Variants of a minibinder against a PadR-like regulator

The target is a PadR-like family transcriptional regulator from Pseudonocardia. Its binding site combines loops, nearby helices and a short stretch of strand.

Target sequence: MVYLDQYHSLVPASMLDNPAITSLLGLLVERPLHLYALSKELPRRLDASGLPTGRGSLRNLLVRLHDIGWIELVRPDATDDVATYRTTREGVDELRKRVRSQVEDTSPDHDHFIQAIAYIGLFEAQEACLLLGRRRERLATHLADVTREHARALDGGQPWTHLAEVDYTLSQTAAAIAWLDRTIDRLRS

Starting binder, 63 residues long: MYENLTEAERQYEIVSAREEIRVLRYALRRAANGEDDLDKYRIESLKWWLRQYQKKLAELLAA

Predicted structure:
């Protein structure tokens, strides 16, 4: 029996939500790569970004990205043993789309900033500044709110050692904002 | 830097590095000819990786 909800689902959400796609497209934008080189480099990039290293088949992901037109073979007649992939125009556009979204998203469960910022150089300086500025605004709003709540807890007599995780978070957020300010200034100079 | 490889591993790395160099040169030639519309970031990245693989190949051949 076929359910109407299945009929209306055009693309599996889990396939498009794979965080590895940003790094995989990014690696191929840096240079064309063989399957074996990708199998070595992709886990290193995900680990450096603090994301889970691969647990699915890289080969299946590459086949899927090829089928939807985001990557292509450098030599169309190559066998799997010598297959070298590169991005297509559509794949680069998808990478830019993901970088835009991931730079702006400060949600704790979806913060892929380190992965995304690796490819900020794909953007002209004006757009890069706008993206970083949006993230900065979100962090600054959060910092202001949490700072106020932290100060009230201290004034209310809560010992500072009971708020150490908040204090650490405030320090880290302030450092992130400072980095964004310096980087925006560098991009404008 | 590659002194711990077996001869078979060394030969594989040589073949791999040569193929990467060939592919990188082809990509840069297409961009120079206007056949691929690559931005500055991508051209600089391809040039940097070409230098890295050329250095790797030279080290492999010297070992």
């Amino acid at each position: 029996m076929v359910y109407l909800d299945q009929y209306h689902s055009l693309v599996p959400a889990s396939m498009l939500d794979n965080p590895a796609i940003t790094s995989l497209l990014g690696l191929l934008v840096e240079r064309p790569l063989h399957l074996y080189a990708l199998s070595k480099e992709l886990p290193r990039r995900l680990d450096a970004s603090g994301l889970p290293t691969g647990r699915g088949s890289l080969r299946n992901l590459l086949v899927r990205l090829h089928d939807i037109g985001w990557i292509e073979l450098v030599r169309p007649d190559a066998t799997d043993d010598v297959a070298t992939y590169r991005t297509t125009r559509e794949g680069v556009d998808e990478l830019r789309k993901r970088v835009r979204s991931q730079v702006e998203d400060t949600s704790p469960d979806h913060d892929h900033f380190i992965q995304a910022i690796a490819y900020i150089g794909l953007f002209e300086a004006q757009e890069a500044c706008l993206l970083l500025g949006r993230r900065r605004e979100r962090l600054a709003t959060h910092l202001a709110d949490v700072t106020r709540e932290h100060a009230r807890a201290l004034d209310g007599g809560q010992p500072w050692t009971h708020l150490a995780e908040v204090d650490y978070t405030l320090s880290q957020t302030a450092a992130a904002i400072a980095w964004l300010d310096r980087t925006i200034d560098r991009l404008r100079s | 830097m590659y002194e711990n490889l077996t001869e078979a591993e060394r030969q594989y790395e040589i073949v791999s590095a040569r193929e990467e160099i060939r592919v990188l040169r082809y990509a840069l030639r297409r961009a120079a000819n206007g056949e691929d519309d690559l931005d500055k970031y991508r051209i600089e990245s391809l040039k940097w990786w070409l230098r890295q693989y050329q250095k790797k190949l030279a080290e492999l051949l010297a070992a």

The binder's two helices meet the target around Val29 to Pro32, extending to Val74, Gly121 and Leu122. From here on, residues belong to the binder unless marked as the target's. All structures and binding outcomes are computed predictions, not measurements.

1. Hypothetically, would p.Tyr12Val make this binder worse or better? Result: Neither, by prediction. On helix 1, Tyr12 only grazes target Tyr36, while the smaller valine nestles against it. That contact alone brings no advantage, so the starting design stays.

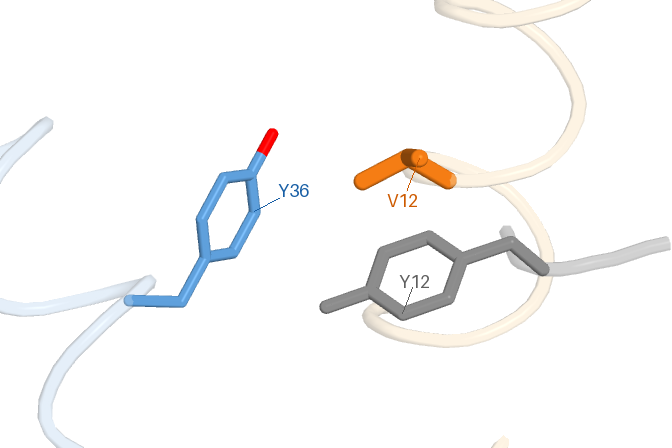
Mutation p.Tyr12Val beside target Tyr36, with the old side chain gray, the new one orange and the target blue. The close-ups each come from a single predicted structure, whose polar contacts are dashed; only those that persist from model to model count as bonds in the text.

2. Is p.Arg22Lys a gain-of-affinity mutation? Result: No, predicted affinity is about unchanged. Arg22, on helix 1, places a positive charge near target Arg75. Lysine keeps the charge but has no lasting partner, suggesting that the original repulsion costs little.

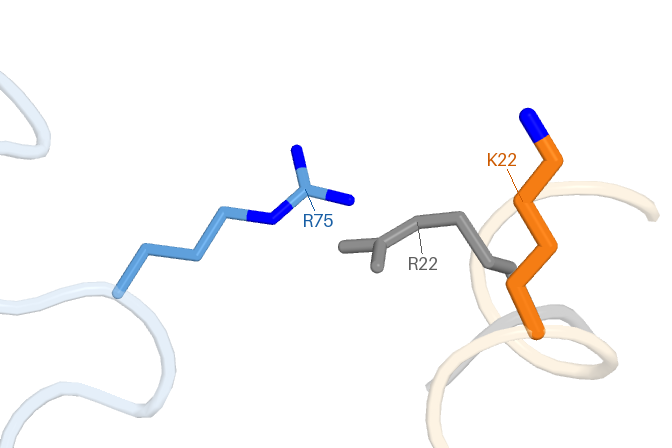
Mutation p.Arg22Lys with target Arg75.

3. Good or bad for binding: p.Tyr53Phe? Result: Neither, as modelled. Removing this helix 2 hydroxyl trades a hydrogen bond to target Arg31 for packing. Glu20 and Leu24 also engage that arginine, and Tyr26 meets target Val74, perhaps compensating.

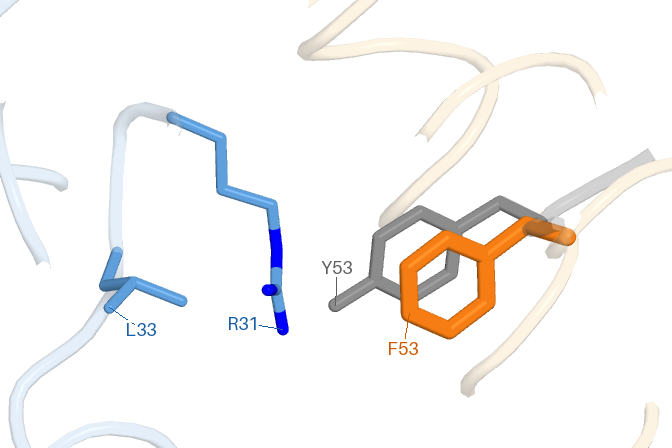
Mutation p.Tyr53Phe with target Arg31 and Leu33.

4. True or false: p.Leu24Phe + p.Tyr41Ile would outperform the best design so far? Result: False, it is predicted to underperform. Leu24, on helix 1, skims target Arg31 and Pro32, while Tyr41, on helix 2, rests on target Val29, Gly121 and Leu122. The variant cannot be placed reliably, and either the added ring or the lost one could be responsible.

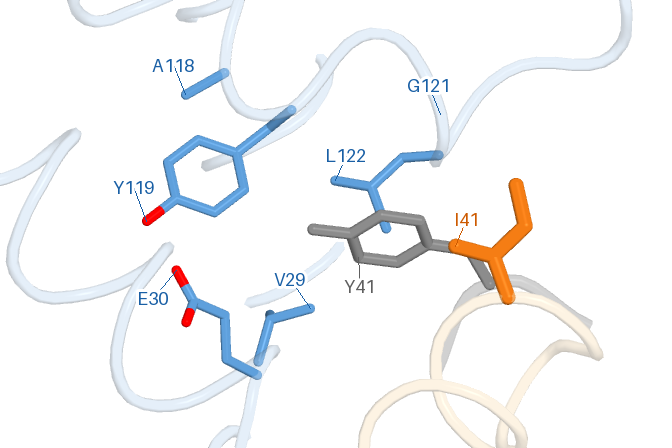
Mutation p.Tyr41Ile laid onto the earlier pose, with target Val29, Gly121 and Leu122.

5. Can you tell me whether binding gets worse or better with p.Tyr41Val + p.Arg42Met? Result: Far worse, the prediction says. Both original helix 2 residues lean on target Val29. Their replacements are hydrophobic, yet no dependable complex emerges, so hydrophobicity alone seems insufficient.

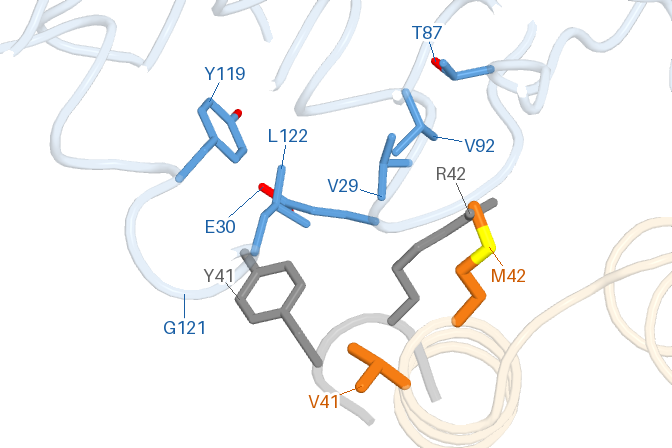
Mutations p.Tyr41Val + p.Arg42Met with target Val29, Gly121 and Leu122.

6. Would p.Glu19Asp + p.Arg22Asn make binding worse or better? Result: Neither, as computed. Position 19, on helix 1, brushes target Arg75 with either acid. Asn22 removes the like charge near that arginine, again suggesting that this repulsion matters little.

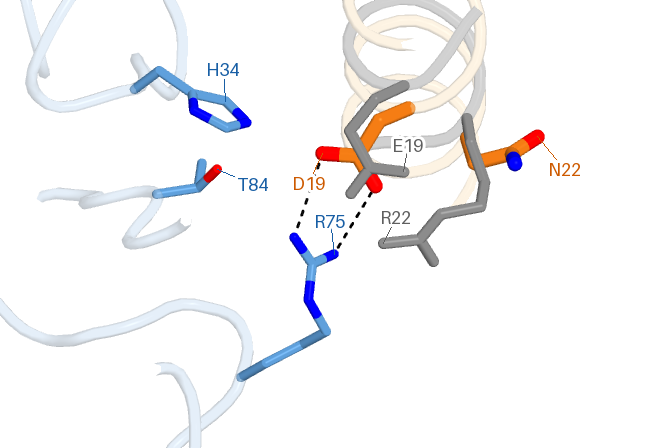
Mutations p.Glu19Asp + p.Arg22Asn with target His34, Arg75 and Thr84.

7. Does p.Asp39Thr + p.Tyr41Phe gain affinity? Result: No, predicted affinity falls sharply. The binder's loop loses the charge that pairs Asp39 with target Arg96, and the ring at 41 loses its hydroxyl. The resulting placement is uncertain, and the two effects cannot be separated.

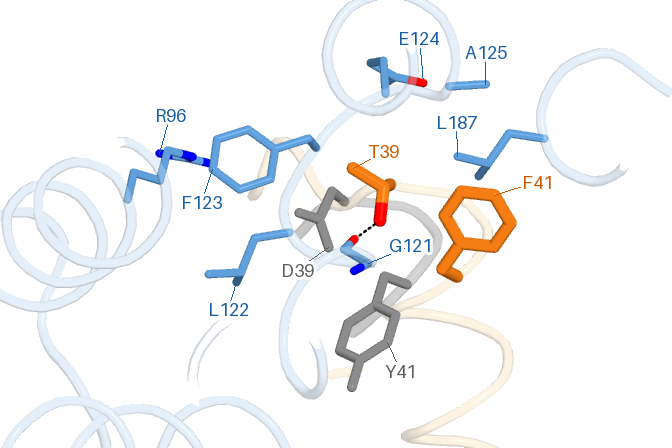
Mutations p.Asp39Thr + p.Tyr41Phe with target Arg96, Gly121 and Leu122.

8. Good or bad for binding: p.Tyr12Val + p.Leu24Ile? Result: Good, by prediction, and both carry forward. Val12 lies against target Tyr36, while Ile24 still only skims target Arg31 and Pro32. Glu13 and Ser16 gain hydrogen bonds to target Tyr36 and His34 respectively, and Glu20 meets target Leu33. Since Val12 alone ties, Ile24 appears to matter, alone or with it, perhaps by reseating helix 1.

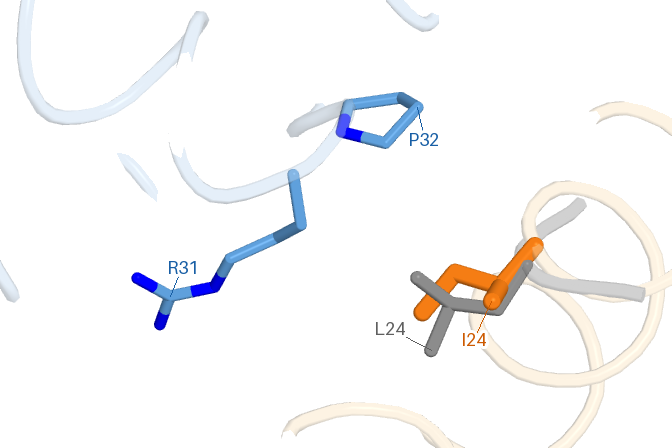
Mutation p.Leu24Ile with target Arg31 and Pro32.

9. True or false: p.Asp39Lys + p.Tyr41Leu would beat the best design so far? Result: False, it is expected to fall far behind. No trustworthy arrangement appears. Lysine could turn the attraction to target Arg96 into repulsion, and leucine may cover target Val29 and Leu122 less well than a flat ring.

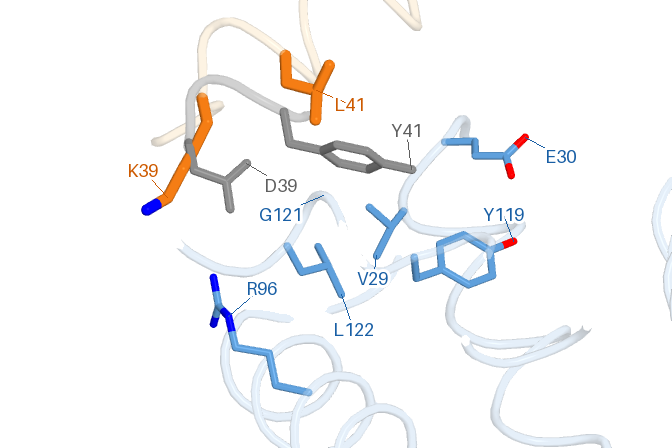
Mutations p.Asp39Lys + p.Tyr41Leu with target Val29, Arg96 and Leu122.

10. Does binding get worse or better with p.Glu20Phe + p.Arg42Lys? Result: Far worse, as modelled. Beforehand, Glu20 on helix 1 touches target Leu33 and Arg42 touches target Val29; afterwards, the binder's position is unclear. A bulky ring may crowd the target's loop, or lysine may replace arginine poorly.

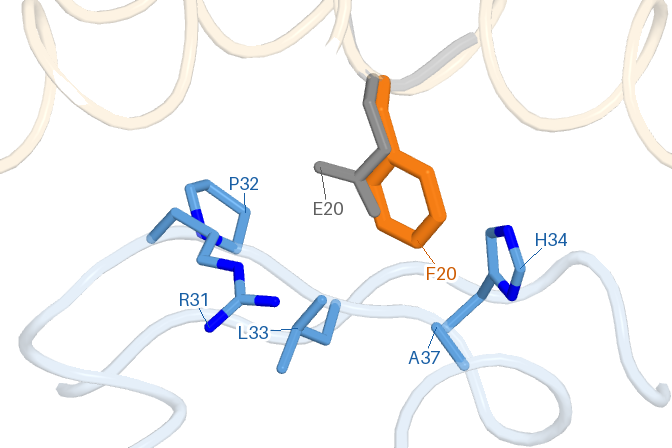
Mutation p.Glu20Phe laid onto the earlier pose, with target Pro32, Leu33 and His34.

11. Hypothetically, would p.Glu20Gln + p.Val23Ile make binding worse or better? Result: Better, by prediction, and both are kept. Gln20 hydrogen-bonds to the backbone of target Pro32 and His34; its amide can donate hydrogen bonds, which charged glutamate cannot. On the same helix, the larger Ile23 keeps target Pro32 and exchanges target Val74 for Thr84. Ile24 now presses on target Arg31. Either mutation could supply the gain.

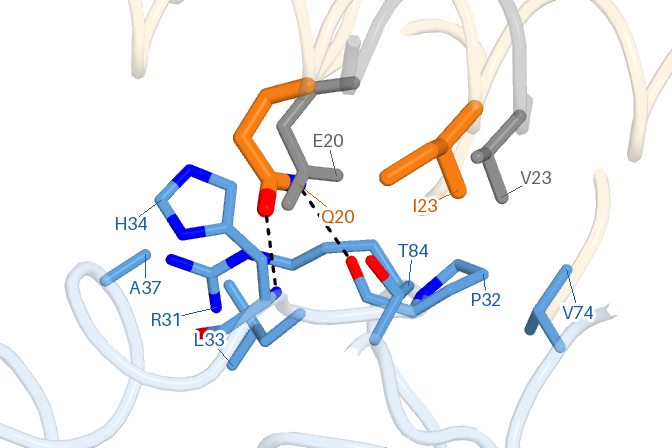
Mutations p.Glu20Gln + p.Val23Ile with target Pro32, His34, Val74 and Thr84.

12. Does p.Glu19Leu + p.Gln20Asp gain affinity? Result: No, computed affinity drops steeply. Both original residues contact target His34, and the variant finds no convincing fit. Aspartate is shorter than glutamine and lacks its donor group, which may break the backbone bonds, though Leu19 could also contribute.

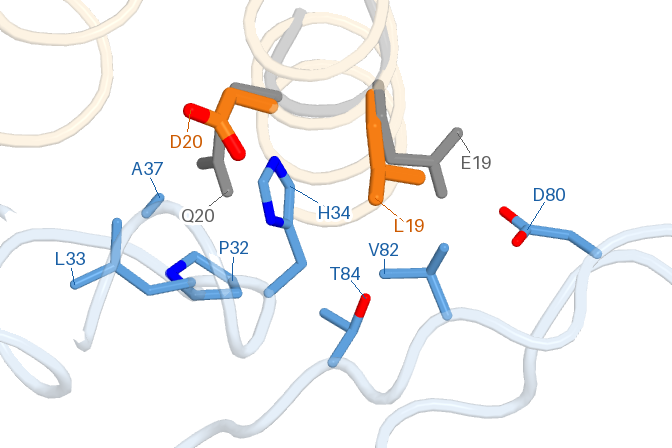
Mutations p.Glu19Leu + p.Gln20Asp laid onto the earlier pose, with target Pro32, Leu33 and His34.

13. Good or bad for binding: p.Tyr41Phe + p.Arg42Glu? Result: Neither, by prediction, and the pair is not kept. Phe41 retains tyrosine's contacts and adds target Tyr119, while Glu42 forms a salt bridge with target Arg89. Val12 and Glu13 release target Tyr36, possibly cancelling those gains. Here the hydroxyl at 41 seems dispensable.

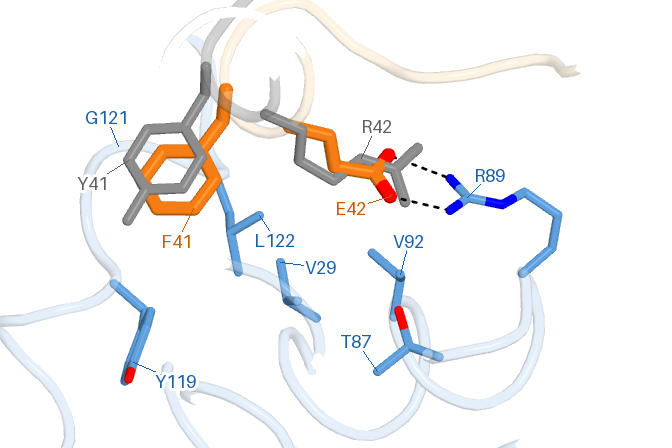
Mutations p.Tyr41Phe + p.Arg42Glu with target Val29, Arg89 and Tyr119.

14. True or false: p.Ser45Tyr would outperform the best design so far? Result: True, as modelled, and it carries forward. This helix 2 position gives up a hydrogen bond to the backbone of target Glu30 but now sets a broad ring against that residue. Arg42 gains hydrogen bonds to the backbone of target Leu28 and Thr87. Together these may outweigh the losses, including Asp39's salt bridge.

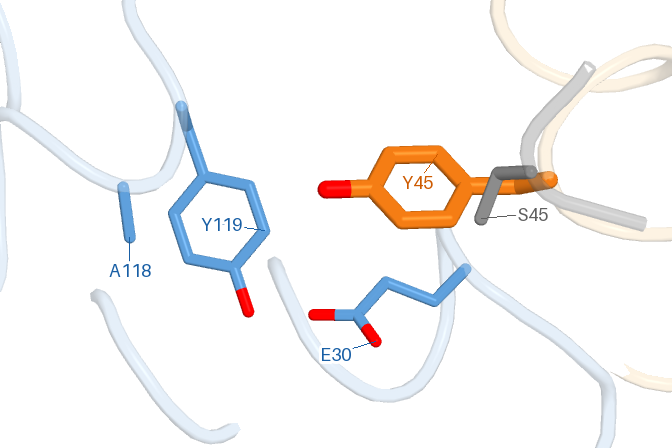
Mutation p.Ser45Tyr with target Glu30, Ala118 and Tyr119.

15. Can you tell me, please, whether binding gets worse or better with p.Ser16Met + p.Tyr53Gln? Result: Far worse, as computed. Ser16, on helix 1, lightly touches target His34 and Tyr36, and Tyr53 hydrogen-bonds to target Arg31. Crowding by methionine or loss of the ring could be responsible, but the variant's geometry is too uncertain to tell.

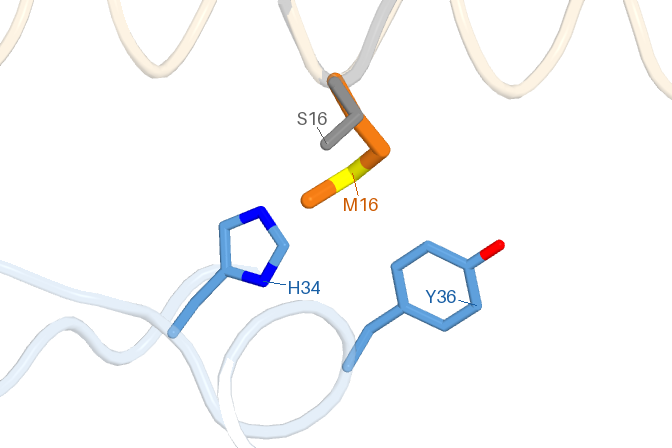
Mutation p.Ser16Met laid onto the earlier pose, with target His34 and Tyr36.

16. Would p.Tyr41Phe + p.Tyr53Trp make binding worse or better? Result: Far worse, by prediction. Phe41 sits as in design 13, but Trp53 loses hold of target Arg31, and helix 1 releases target Tyr36 and Lys40. Suspicion falls on the bulkier tryptophan, although neither mutation is tested alone.

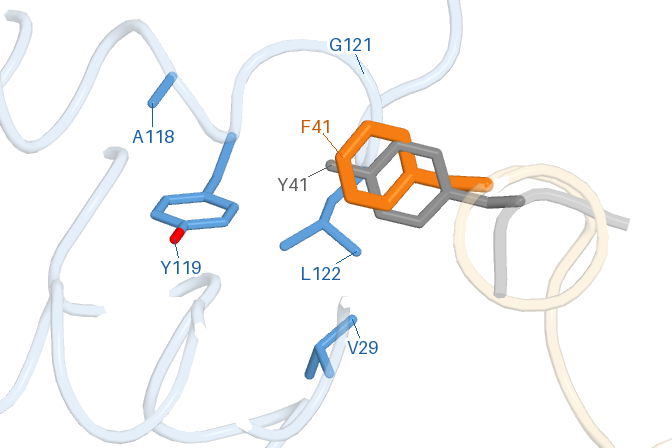
Mutation p.Tyr41Phe with target Val29, Tyr119, Gly121 and Leu122.

17. Is p.Leu46Asp a gain-of-affinity mutation? Result: No, it greatly reduces predicted affinity. Leu46, on helix 2, lies against target Arg31. Aspartate instead forms a salt bridge with target Arg86, while Val12 and Glu13 lose contacts with target Tyr36 and Lys40. The new charge pair apparently cannot replace the nonpolar packing.

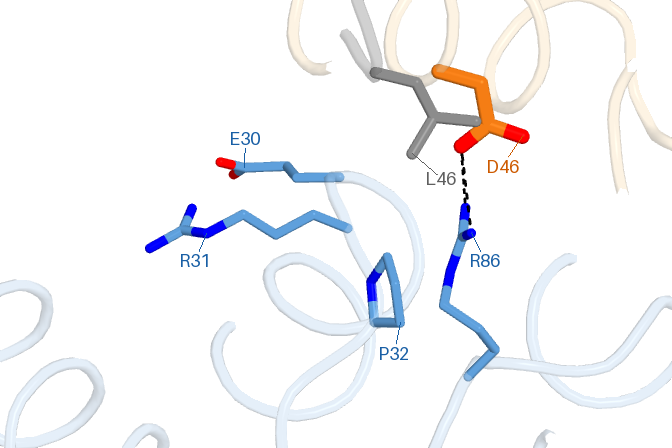
Mutation p.Leu46Asp with target Arg31 and Arg86.

18. Good or bad for binding: p.Tyr41Gly? Result: Very bad, as modelled. Glycine has no side chain to cover target Val29, Gly121 and Leu122, and may also loosen the helix. Tyr45 picks up target Val29 without rescuing the design. This single mutation isolates the importance of position 41.

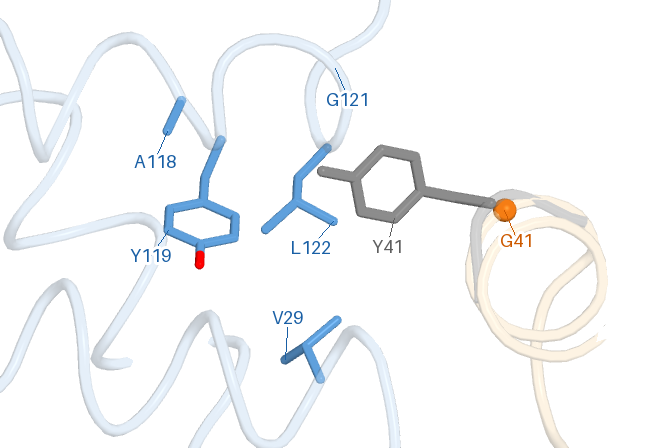
Mutation p.Tyr41Gly with target Val29, Gly121 and Leu122.

The best overall is design 14, which carries p.Tyr12Val + p.Glu20Gln + p.Val23Ile + p.Leu24Ile + p.Ser45Tyr. It is predicted to bind far better than the start, with a confidently modelled interface.

Final sequence: MYENLTEAERQVEIVSAREQIRIIRYALRRAANGEDDLDKYRIEYLKWWLRQYQKKLAELLAA

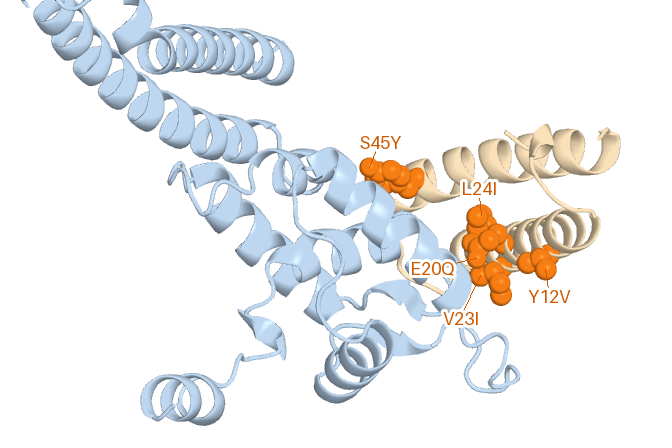
The final complex, with the target pale blue, the binder pale orange and side chains that differ from the start as orange spheres.

What does this target want from a binder? On helix 2, the predictions favor an aromatic ring at 41 over target Val29, Gly121 and Leu122, tyrosine at 45 against target Glu30, and leucine at 46 against target Arg31. Trp49, never varied, touches both of those charged residues. Arg42 bonds to the target's backbone, and position 53 accepts tyrosine or phenylalanine.

On helix 1, they favor branched nonpolar side chains at 12, 23 and 24, against target Tyr36, Pro32 and Arg31 respectively, and glutamine at 20 reaching the loop backbone, though these gains come from paired mutations. Relieving the like charge at 22 offers no predicted benefit.

The clearest things to avoid are glycine at 41 and aspartate at 46. Paired mutations also caution against aliphatic residues at 41, phenylalanine or aspartate at 20, methionine at 16, and glutamine or tryptophan at 53.